# Edits to a nanobody directed at a YdhG-like domain-containing protein

Target, YdhG-like domain-containing protein: MTVNSIAEYIDQYDGEVQQRLLTVYELIRSAAPHTAVESISWRMPTFKLDTEPLFFFTAAKRHISFYPTAEVIAHFDSDLDGYGTTEHAIQFPHNAPLPIELIRQIIDWRLQQLPSGNS

Starting nanobody (the binder, numbered sequentially): QVQLQESGGGLVQPGGSLRLSCAASGSLSSVLMYGWYRQAPGKQREPVAISYPDGSTYYAEPVKGRFTISRDNAQNKVYLQMNSLKPEDTAVYYCWLLNSRYFRESWGQGTQVTVSS

Structure prediction before any mutation:
Amino acid sequence: MTVNSIAEYIDQYDGEVQQRLLTVYELIRSAAPHTAVESISWRMPTFKLDTEPLFFFTAAKRHISFYPTAEVIAHFDSDLDGYGTTEHAIQFPHNAPLPIELIRQIIDWRLQQLPSGNS
Amino acid sequence: QVQLQESGGGLVQPGGSLRLSCAASGSLSSVLMYGWYRQAPGKQREPVAISYPDGSTYYAEPVKGRFTISRDNAQNKVYLQMNSLKPEDTAVYYCWLLNSRYFRESWGQGTQVTVSS
């Protein structure tokens, strides 16, 4: 595993999967503070703030796995009908459109849990 | 919140086996990934085995084929089976997990493994 950036991770894919990874990346990047750091942690694309992970995301064979924390998944439980979920991840099937507004709401909710102005 | 405590370390001859155990105190909410790290004297702590969220496992090259990570969900324990031990495996071994609630790391206090000829 020699991938060292989210860009390198996404470049390993092509076509529709690559575009879906880029979409998830851009949704997080546009909402996150500029001080949020991008990295690869435990082989996963990662966004961090003050060394604390905010999100992970990956591509699997049949879906994007999005990790916004179990707390966030529990909060959105009723909104996630129709998607696969584990205790840890939301699964967005490659064969269906990404739910852009729902993903945005999930990201915003997670970010609202952070202390403001004092990081 | 979760405290981790390792056990099962000790002195063993080269070629021997040990099974490390890691017990969690209190309630585990959910675990995104878990593993074992080690730190030899004068060296930095390094990952030995990690179980990832997708079910795959990482093993450091020096331990592949000799070490096996596992978990007992009913007992809230994580294990490291170490076979064919070598002097270079001598280290303090730390249990580690990352929970999924807030992505918080938990570390054990460490257990000494000494492999001496």
């Amino acid at each position: 595993m020699t991938v060292n950036s989210i860009a390198e991770y996404i470049d390993q894919y092509d076509g529709e999967v690559q575009q879906r990874l880029l979409t998830v990346y851009e949704l997080i990047r546009s909402a996150a503070p500029h001080t949020a750091v991008e990295s690869i942690s435990w082989r996963m694309p990662t966004f961090k703030l003050d060394t604390e992970p905010l999100f992970f995301f990956t591509a699997a064979k049949r879906h994007i796995s999005f990790y916004p924390t179990a707390e966030v998944i529990a909060h959105f439980d009723s909104d996630l009908d129709g998607y696969g979920t584990t205790e840890h991840a939301i699964q967005f099937p490659h064969n269906a459109p990404l739910p852009i507004e729902l993903i945005r709401q999930i990201i915003d909710w997670r970010l609202q849990q952070l202390p403001s102005g004092n990081s | 919140q979760v405290q981790l405590q390792e056990s099962g370390g000790g002195l063993v001859q080269p070629g021997g086996s040990l099974r490390l155990s890691c017990a969690a105190s209190g309630s585990l909410s959910s675990v995104l990934m878990y593993g074992w790290y080690r730190q030899a004297p004068g060296k930095q702590r390094e990952p030995v085995a990690i179980s990832y969220p997708d079910g795959s496992t990482y093993y450091a090259e020096p331990v592949k084929g000799r070490f096996t990570i596992s978990r007992d969900n009913a007992q809230n324990k994580v294990y490291l089976q170490m076979n064919s031990l070598k002097p270079e495996d001598t280290a303090v071994y730390y249990c580690w997990l990352l929970n999924s609630r807030y992505f918080r790391e938990s570390w054990g206090q460490g257990t000494q493994v000494t492999v001496s000829s």

All structures and binding effects described here were predicted by computation, not measured.

## Asp54Ser

Binder Asp54, in CDR2, had no persistent contact with the target. In the Asp54Ser mutant, the predicted interaction was greatly weakened. The complex could not be modelled reliably, a result that the contacts did not explain.

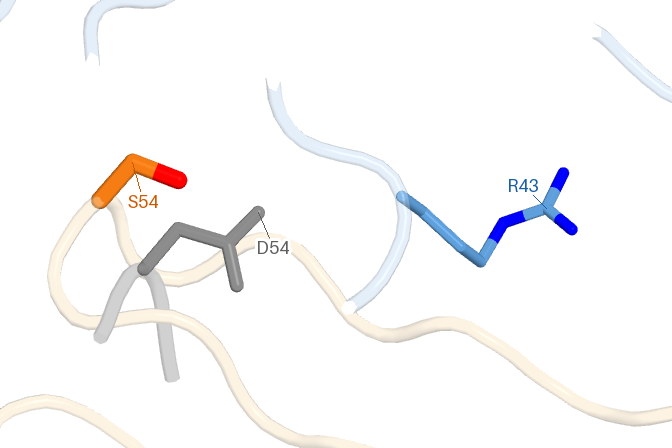
Asp54Ser near target Arg43, with the old side chain in gray, the new one in orange and target residues in blue. Only one of the repeated predictions is pictured each time, with dashes for its possible hydrogen bonds; the text goes by what most predictions agree on, which may be fewer bonds.

## Val31Ile

Binder Val31, in CDR1, hydrogen-bonded through its backbone to target His88. Under Val31Ile, predicted binding was essentially unaffected. Isoleucine kept the bond, which presumably depended little on the side chain. The parent was retained.

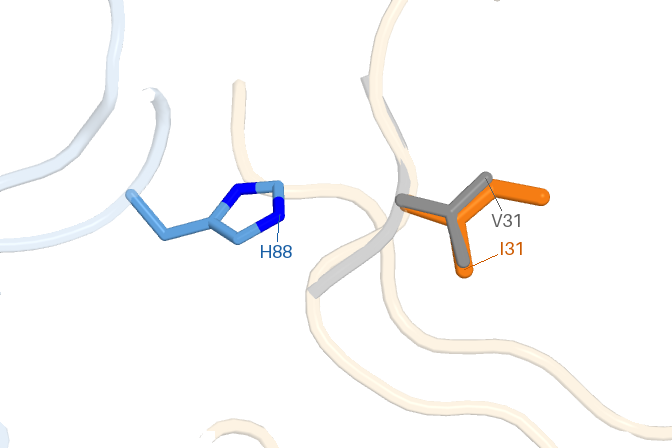
Val31Ile with target His88.

## Leu98Trp

Binder Leu98, in CDR3, packed against target Trp42 and Phe56. Relative to the parent, Leu98Trp was predicted to bind far worse. No dependable binding geometry emerged, possibly because the rigid indole did not fit the space that leucine filled.

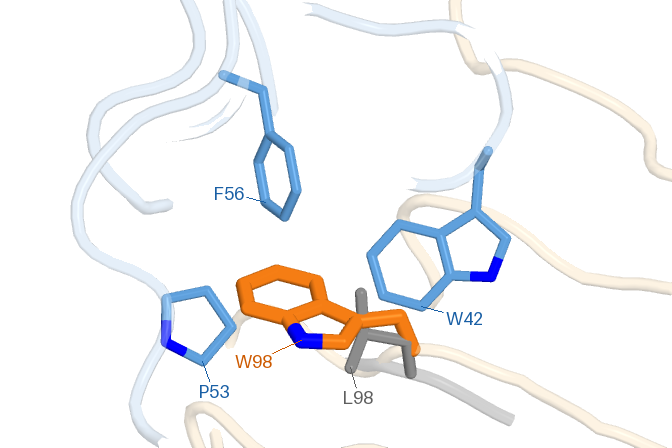
Leu98Trp with target Trp42, Pro53 and Phe56.

## Leu98Tyr

The same leucine, lying against target Trp42 and Phe56, was changed to tyrosine. Following Leu98Tyr, the target was expected to be bound much more poorly than by the parent. The binder's placement was again uncertain, suggesting that even a smaller aromatic ring suited this site badly.

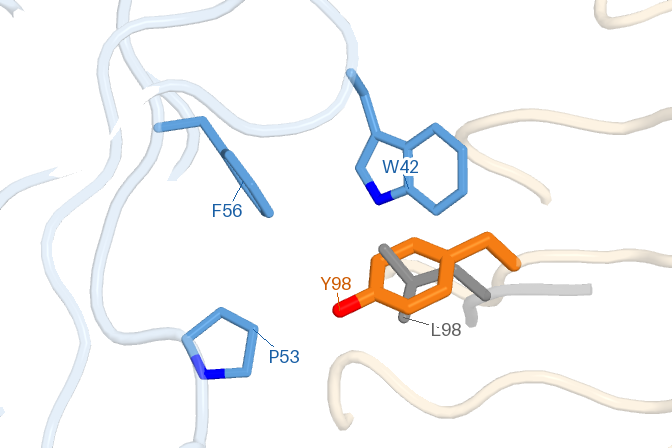
Leu98Tyr with target Trp42, Pro53 and Phe56.

## Met33Phe

Binder Met33, in CDR1, rested on target Trp42. In the Met33Phe mutant, the modelled association was stronger than in the parent. Phenylalanine kept Trp42 and also reached target Met44 and Phe56, while binder Leu98 lost contact with Phe56. The broad ring probably covered this hydrophobic patch more fully. This mutant became the parent.

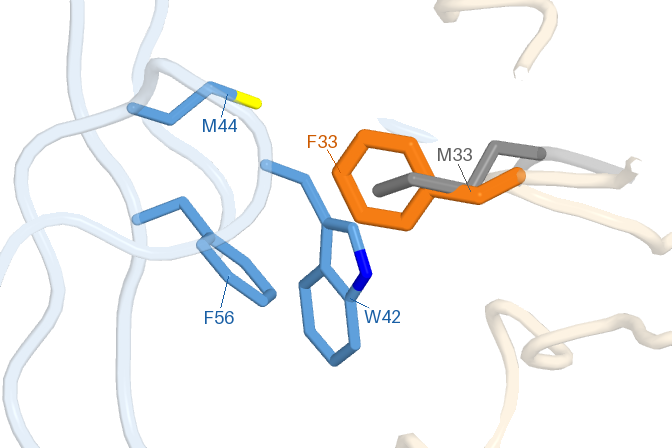
Met33Phe with target Trp42, Met44 and Phe56.

## Ser29Asn

Binder Ser29, in CDR1, only grazed target Glu87 and His88. In the Ser29Asn mutant, the predicted interaction was preserved. Asparagine was equally peripheral, so exchanging these polar side chains apparently mattered little. The edit was not kept.

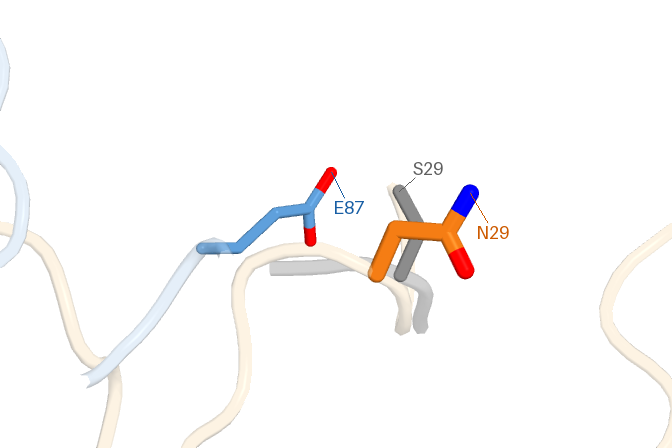
Ser29Asn with target Glu87.

## Ser100Arg

Binder Ser100, in CDR3, formed a main-chain hydrogen bond with the backbone of target Ala70, and both packed against and hydrogen-bonded to target His88. Under Ser100Arg, predicted binding was far worse. No credible arrangement of the complex was obtained. Arginine may have been too large for so close an approach.

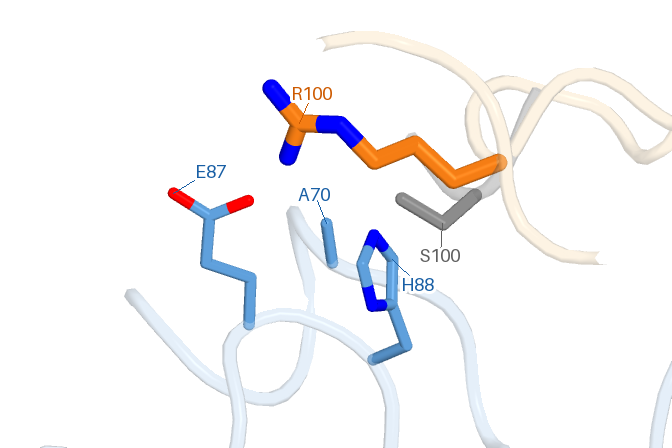
Ser100Arg with target Ala70, Glu87 and His88.

## Ser100Ile

Isoleucine next replaced the serine that bonded to target Ala70 and His88. Relative to the parent, Ser100Ile was computed to bind much more weakly, and its position on the target was unresolved. Both replacements added bulk and removed the hydroxyl, so either change could have been responsible.

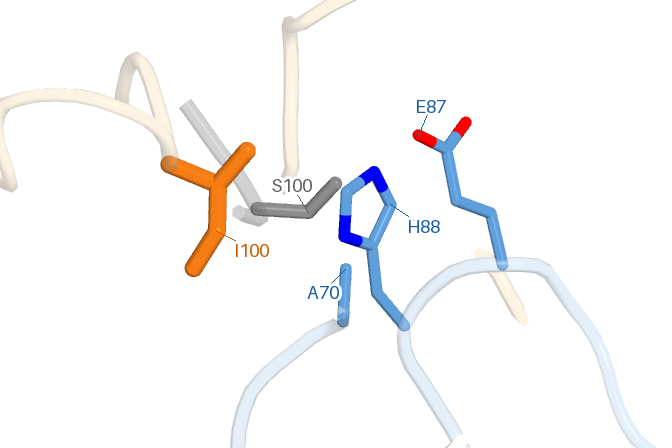
Ser100Ile with target Ala70, Glu87 and His88.

## Phe33Ile

Binder Phe33 spanned target Trp42, Met44 and Phe56. Following Phe33Ile, the target was predicted to be bound less well than by the parent. Isoleucine touched only Trp42, and hydrogen bonds from binder Tyr37 and Tyr52 to target Trp42 and Arg43, respectively, disappeared. New packing of binder Pro53 on target Met44 and binder Leu98 on target Phe56 did not compensate. Like methionine, isoleucine seemed to lack the ring's breadth, and Phe33 was retained.

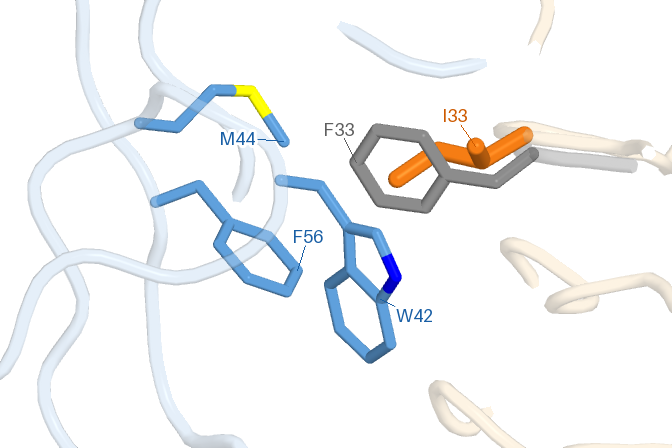
Phe33Ile with target Trp42, Met44 and Phe56.

## Ser29Tyr

Binder Ser29, in marginal contact with target Glu87 and His88, was changed to tyrosine. In the Ser29Tyr mutant, the computed association was weaker than in the parent. Tyrosine remained at the fringe, while binder Tyr52 lost its hydrogen bond to target Arg43. The local contacts offered no clear cause.

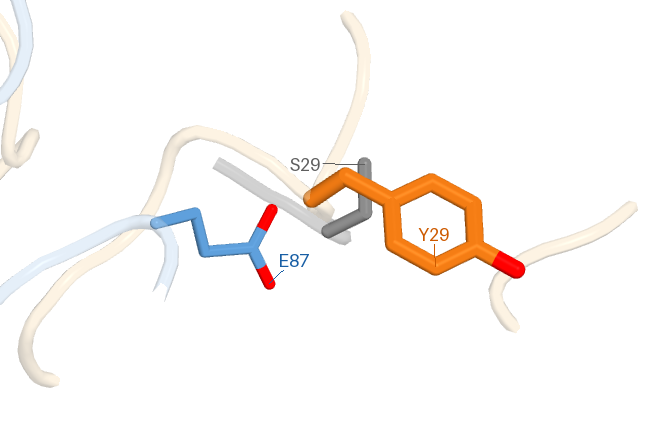
Ser29Tyr with target Glu87.

## Phe103Tyr

Binder Phe103, in CDR3, nestled among target Pro53, Leu54, Phe56, Tyr67, Pro68 and Thr69. In the Phe103Tyr mutant, the predicted interaction was weakened. The binder shifted, and tyrosine kept only Pro53, Phe56 and Thr69. Binder Phe33, Pro47 and Ile50 gained packing on target Tyr67, Arg43 and Trp42, respectively, but binder Tyr37 and Tyr52 lost their bonds to the target, and Tyr52 its packing on Trp42. The largely nonpolar pocket probably accommodated the added hydroxyl poorly.

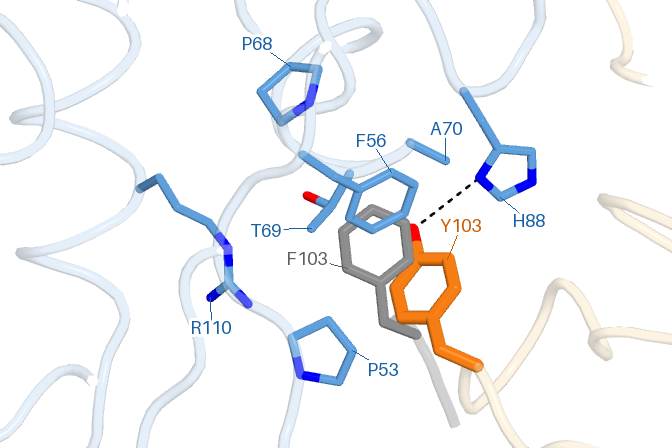
Phe103Tyr with target Pro53, Phe56, Pro68 and Thr69 among the surrounding residues.

## Leu98Asn

In the Phe33 parent, binder Leu98 packed on target Trp42. Under Leu98Asn, modelled binding was far worse. The binder found no well-defined placement. Asparagine is close to leucine in size but polar, so, taken with the aromatic mutants, the site appeared to need both moderate size and hydrophobicity.

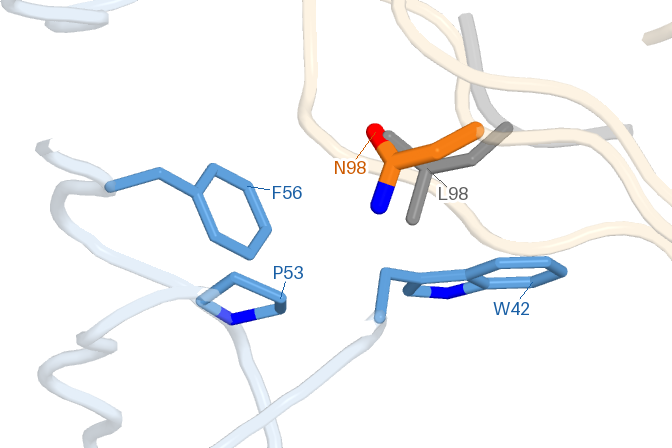
Leu98Asn with target Trp42, Pro53 and Phe56.

## Ser29Arg

Binder Ser29, which brushed target Glu87 and His88, was replaced by arginine. Relative to the parent, Ser29Arg was predicted to bind about equally well. Arginine hardly engaged either residue, although binder Arg101 gained a salt bridge to target Glu71. Position 29 seemed too peripheral to exploit the nearby Glu87 charge, and serine was kept.

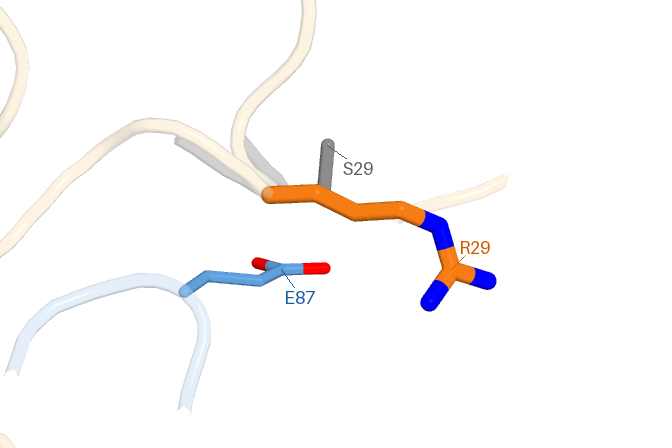
Ser29Arg with target Glu87.

## Asp54Thr

Binder Asp54, still without a lasting target contact, was changed to threonine. Following Asp54Thr, the target was expected to be bound far less well than by the parent. As with serine, no reliable complex emerged. Aspartate might have supported the CDR2 turn or contributed through its charge, but the contacts established neither.

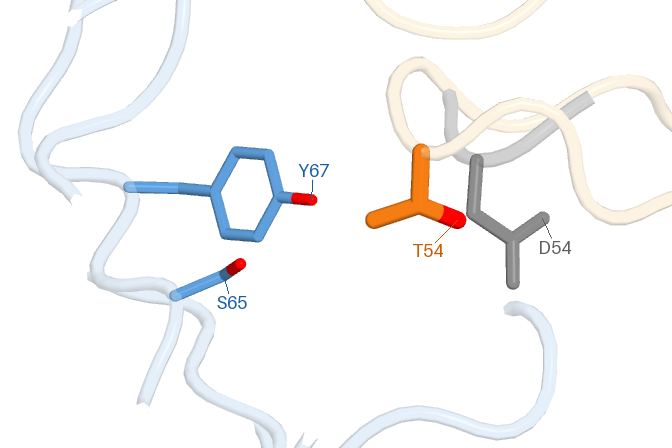
Asp54Thr near target Ser65 and Tyr67.

## Arg101Tyr

Binder Arg101, in CDR3, packed on target Glu71 and hydrogen-bonded through its backbone to target Thr69. In the Arg101Tyr mutant, the predicted association was about as strong as in the parent. Tyrosine lost the Thr69 bond but lay against target Ala70 and Glu71, suggesting that packing could substitute and that positive charge was dispensable. The parent was unchanged.

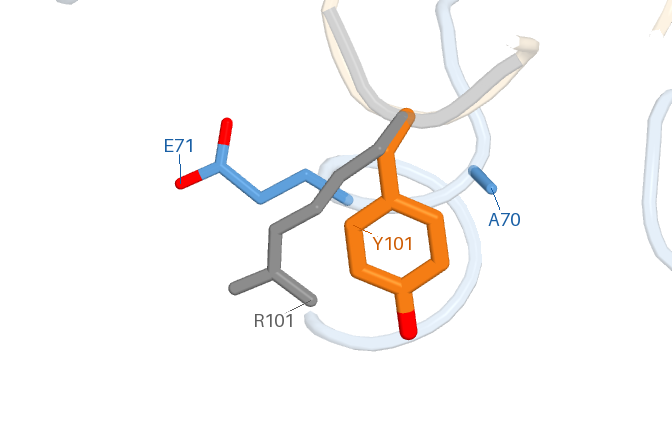
Arg101Tyr with target Ala70 and Glu71.

## Tyr52Arg

Binder Tyr52, in CDR2, packed on target Trp42 and Arg43 and hydrogen-bonded to the latter. In the Tyr52Arg mutant, the predicted interaction was greatly strengthened. Arginine hydrogen-bonded to the Trp42 backbone and packed on target Trp42 and Met44. Binder Pro47, Ile50 and Tyr58 also came into contact with Trp42, while binder Leu98 left it. The long, flexible side chain probably anchored this target loop and allowed fuller enclosure of its tryptophan. This mutant became the parent.

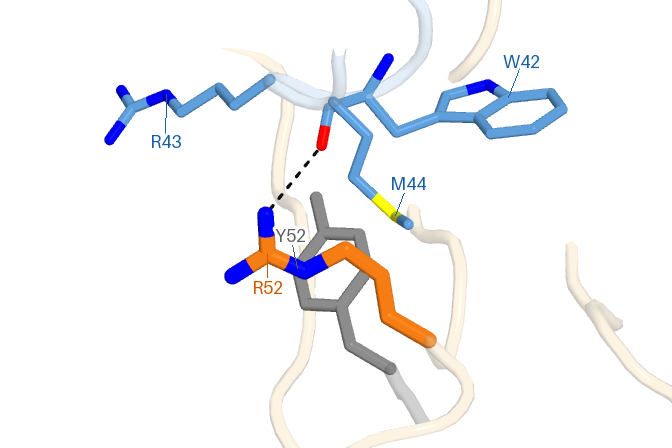
Tyr52Arg with target Trp42, Arg43 and Met44.

## Ile50Phe

Binder Ile50, in CDR2, leaned on target Trp42. Under Ile50Phe, predicted binding was largely unaffected. Phenylalanine kept that contact, but binder Pro47 and Tyr58 lost theirs, and binder Arg52 lost its bond to the Trp42 backbone. Meanwhile, binder Leu98 regained Trp42, Arg52 packed on target Arg43, and the binder Val31 backbone bonded to target His88. The gains and losses apparently balanced, and Ile50 was retained.

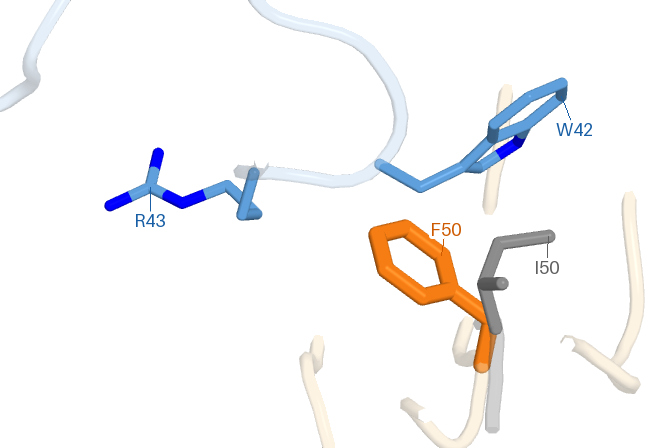
Ile50Phe with target Trp42 and Arg43.

## Pro53Asp

Binder Pro53, in CDR2, packed against target Tyr67. Relative to the parent, Pro53Asp was predicted to bind far worse. Aspartate kept that packing and hydrogen-bonded to target Tyr67 and Thr86, but the binder shifted. Binder Pro47 and Tyr58 moved from target Trp42 to Arg43, binder Phe33 reached target Tyr67, and binder Leu98 lost the target's Pro53. The new bonds probably could not offset the disturbed packing around Trp42 or the loss of proline's rigidity.

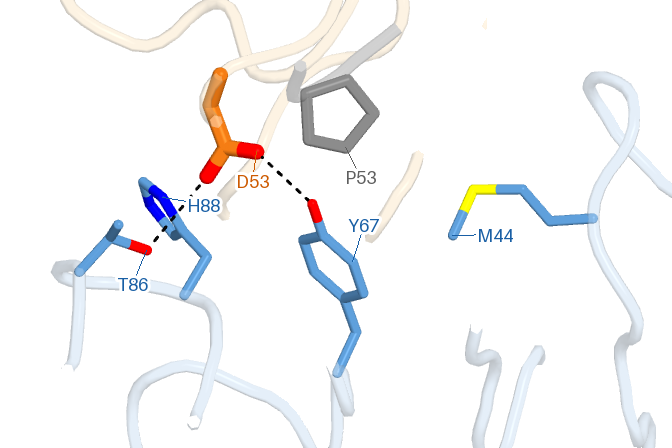
Pro53Asp with target Met44, Tyr67, Thr86 and His88.

## Final design and target preferences

The best design was Met33Phe/Tyr52Arg. It was predicted to bind far better than the starting nanobody, with moderate confidence in the modelled interface.

Final sequence: QVQLQESGGGLVQPGGSLRLSCAASGSLSSVLFYGWYRQAPGKQREPVAISRPDGSTYYAEPVKGRFTISRDNAQNKVYLQMNSLKPEDTAVYYCWLLNSRYFRESWGQGTQVTVSS

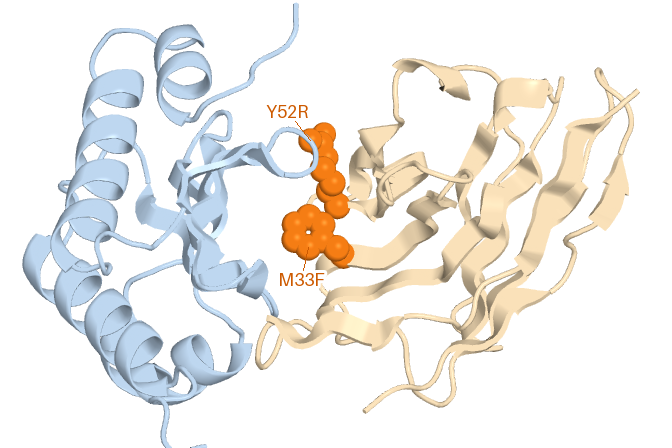
The final complex, with the target in pale blue, the binder in pale orange and the side chains changed by Met33Phe/Tyr52Arg as orange spheres.

The predictions favored enclosing target Trp42. At binder position 33, they preferred an aromatic ring that also covered target Met44 and Phe56, and at 52, an arginine that reached the Trp42 backbone. Binder Tyr37, Pro47, Ile50, Tyr58 and Trp96 completed this surround.

On the neighboring surface, the models favored binder Phe103 in the pocket lined by target Phe56 and Tyr67, a medium-sized aliphatic Leu98, and a small, hydrogen-bonding Ser100 against target Ala70 and His88. In CDR2, they favored keeping Pro53 against target Tyr67, and Asp54 despite its lack of steady contact.

The predictions argued against aromatic or polar replacements at binder position 98, bulk at 100, a ring hydroxyl at 103, isoleucine at 33, aspartate at 53, serine or threonine at 54, and tyrosine at 29. Asparagine or arginine at 29, isoleucine at 31, phenylalanine at 50 and tyrosine at 101 were tolerated without predicted gain.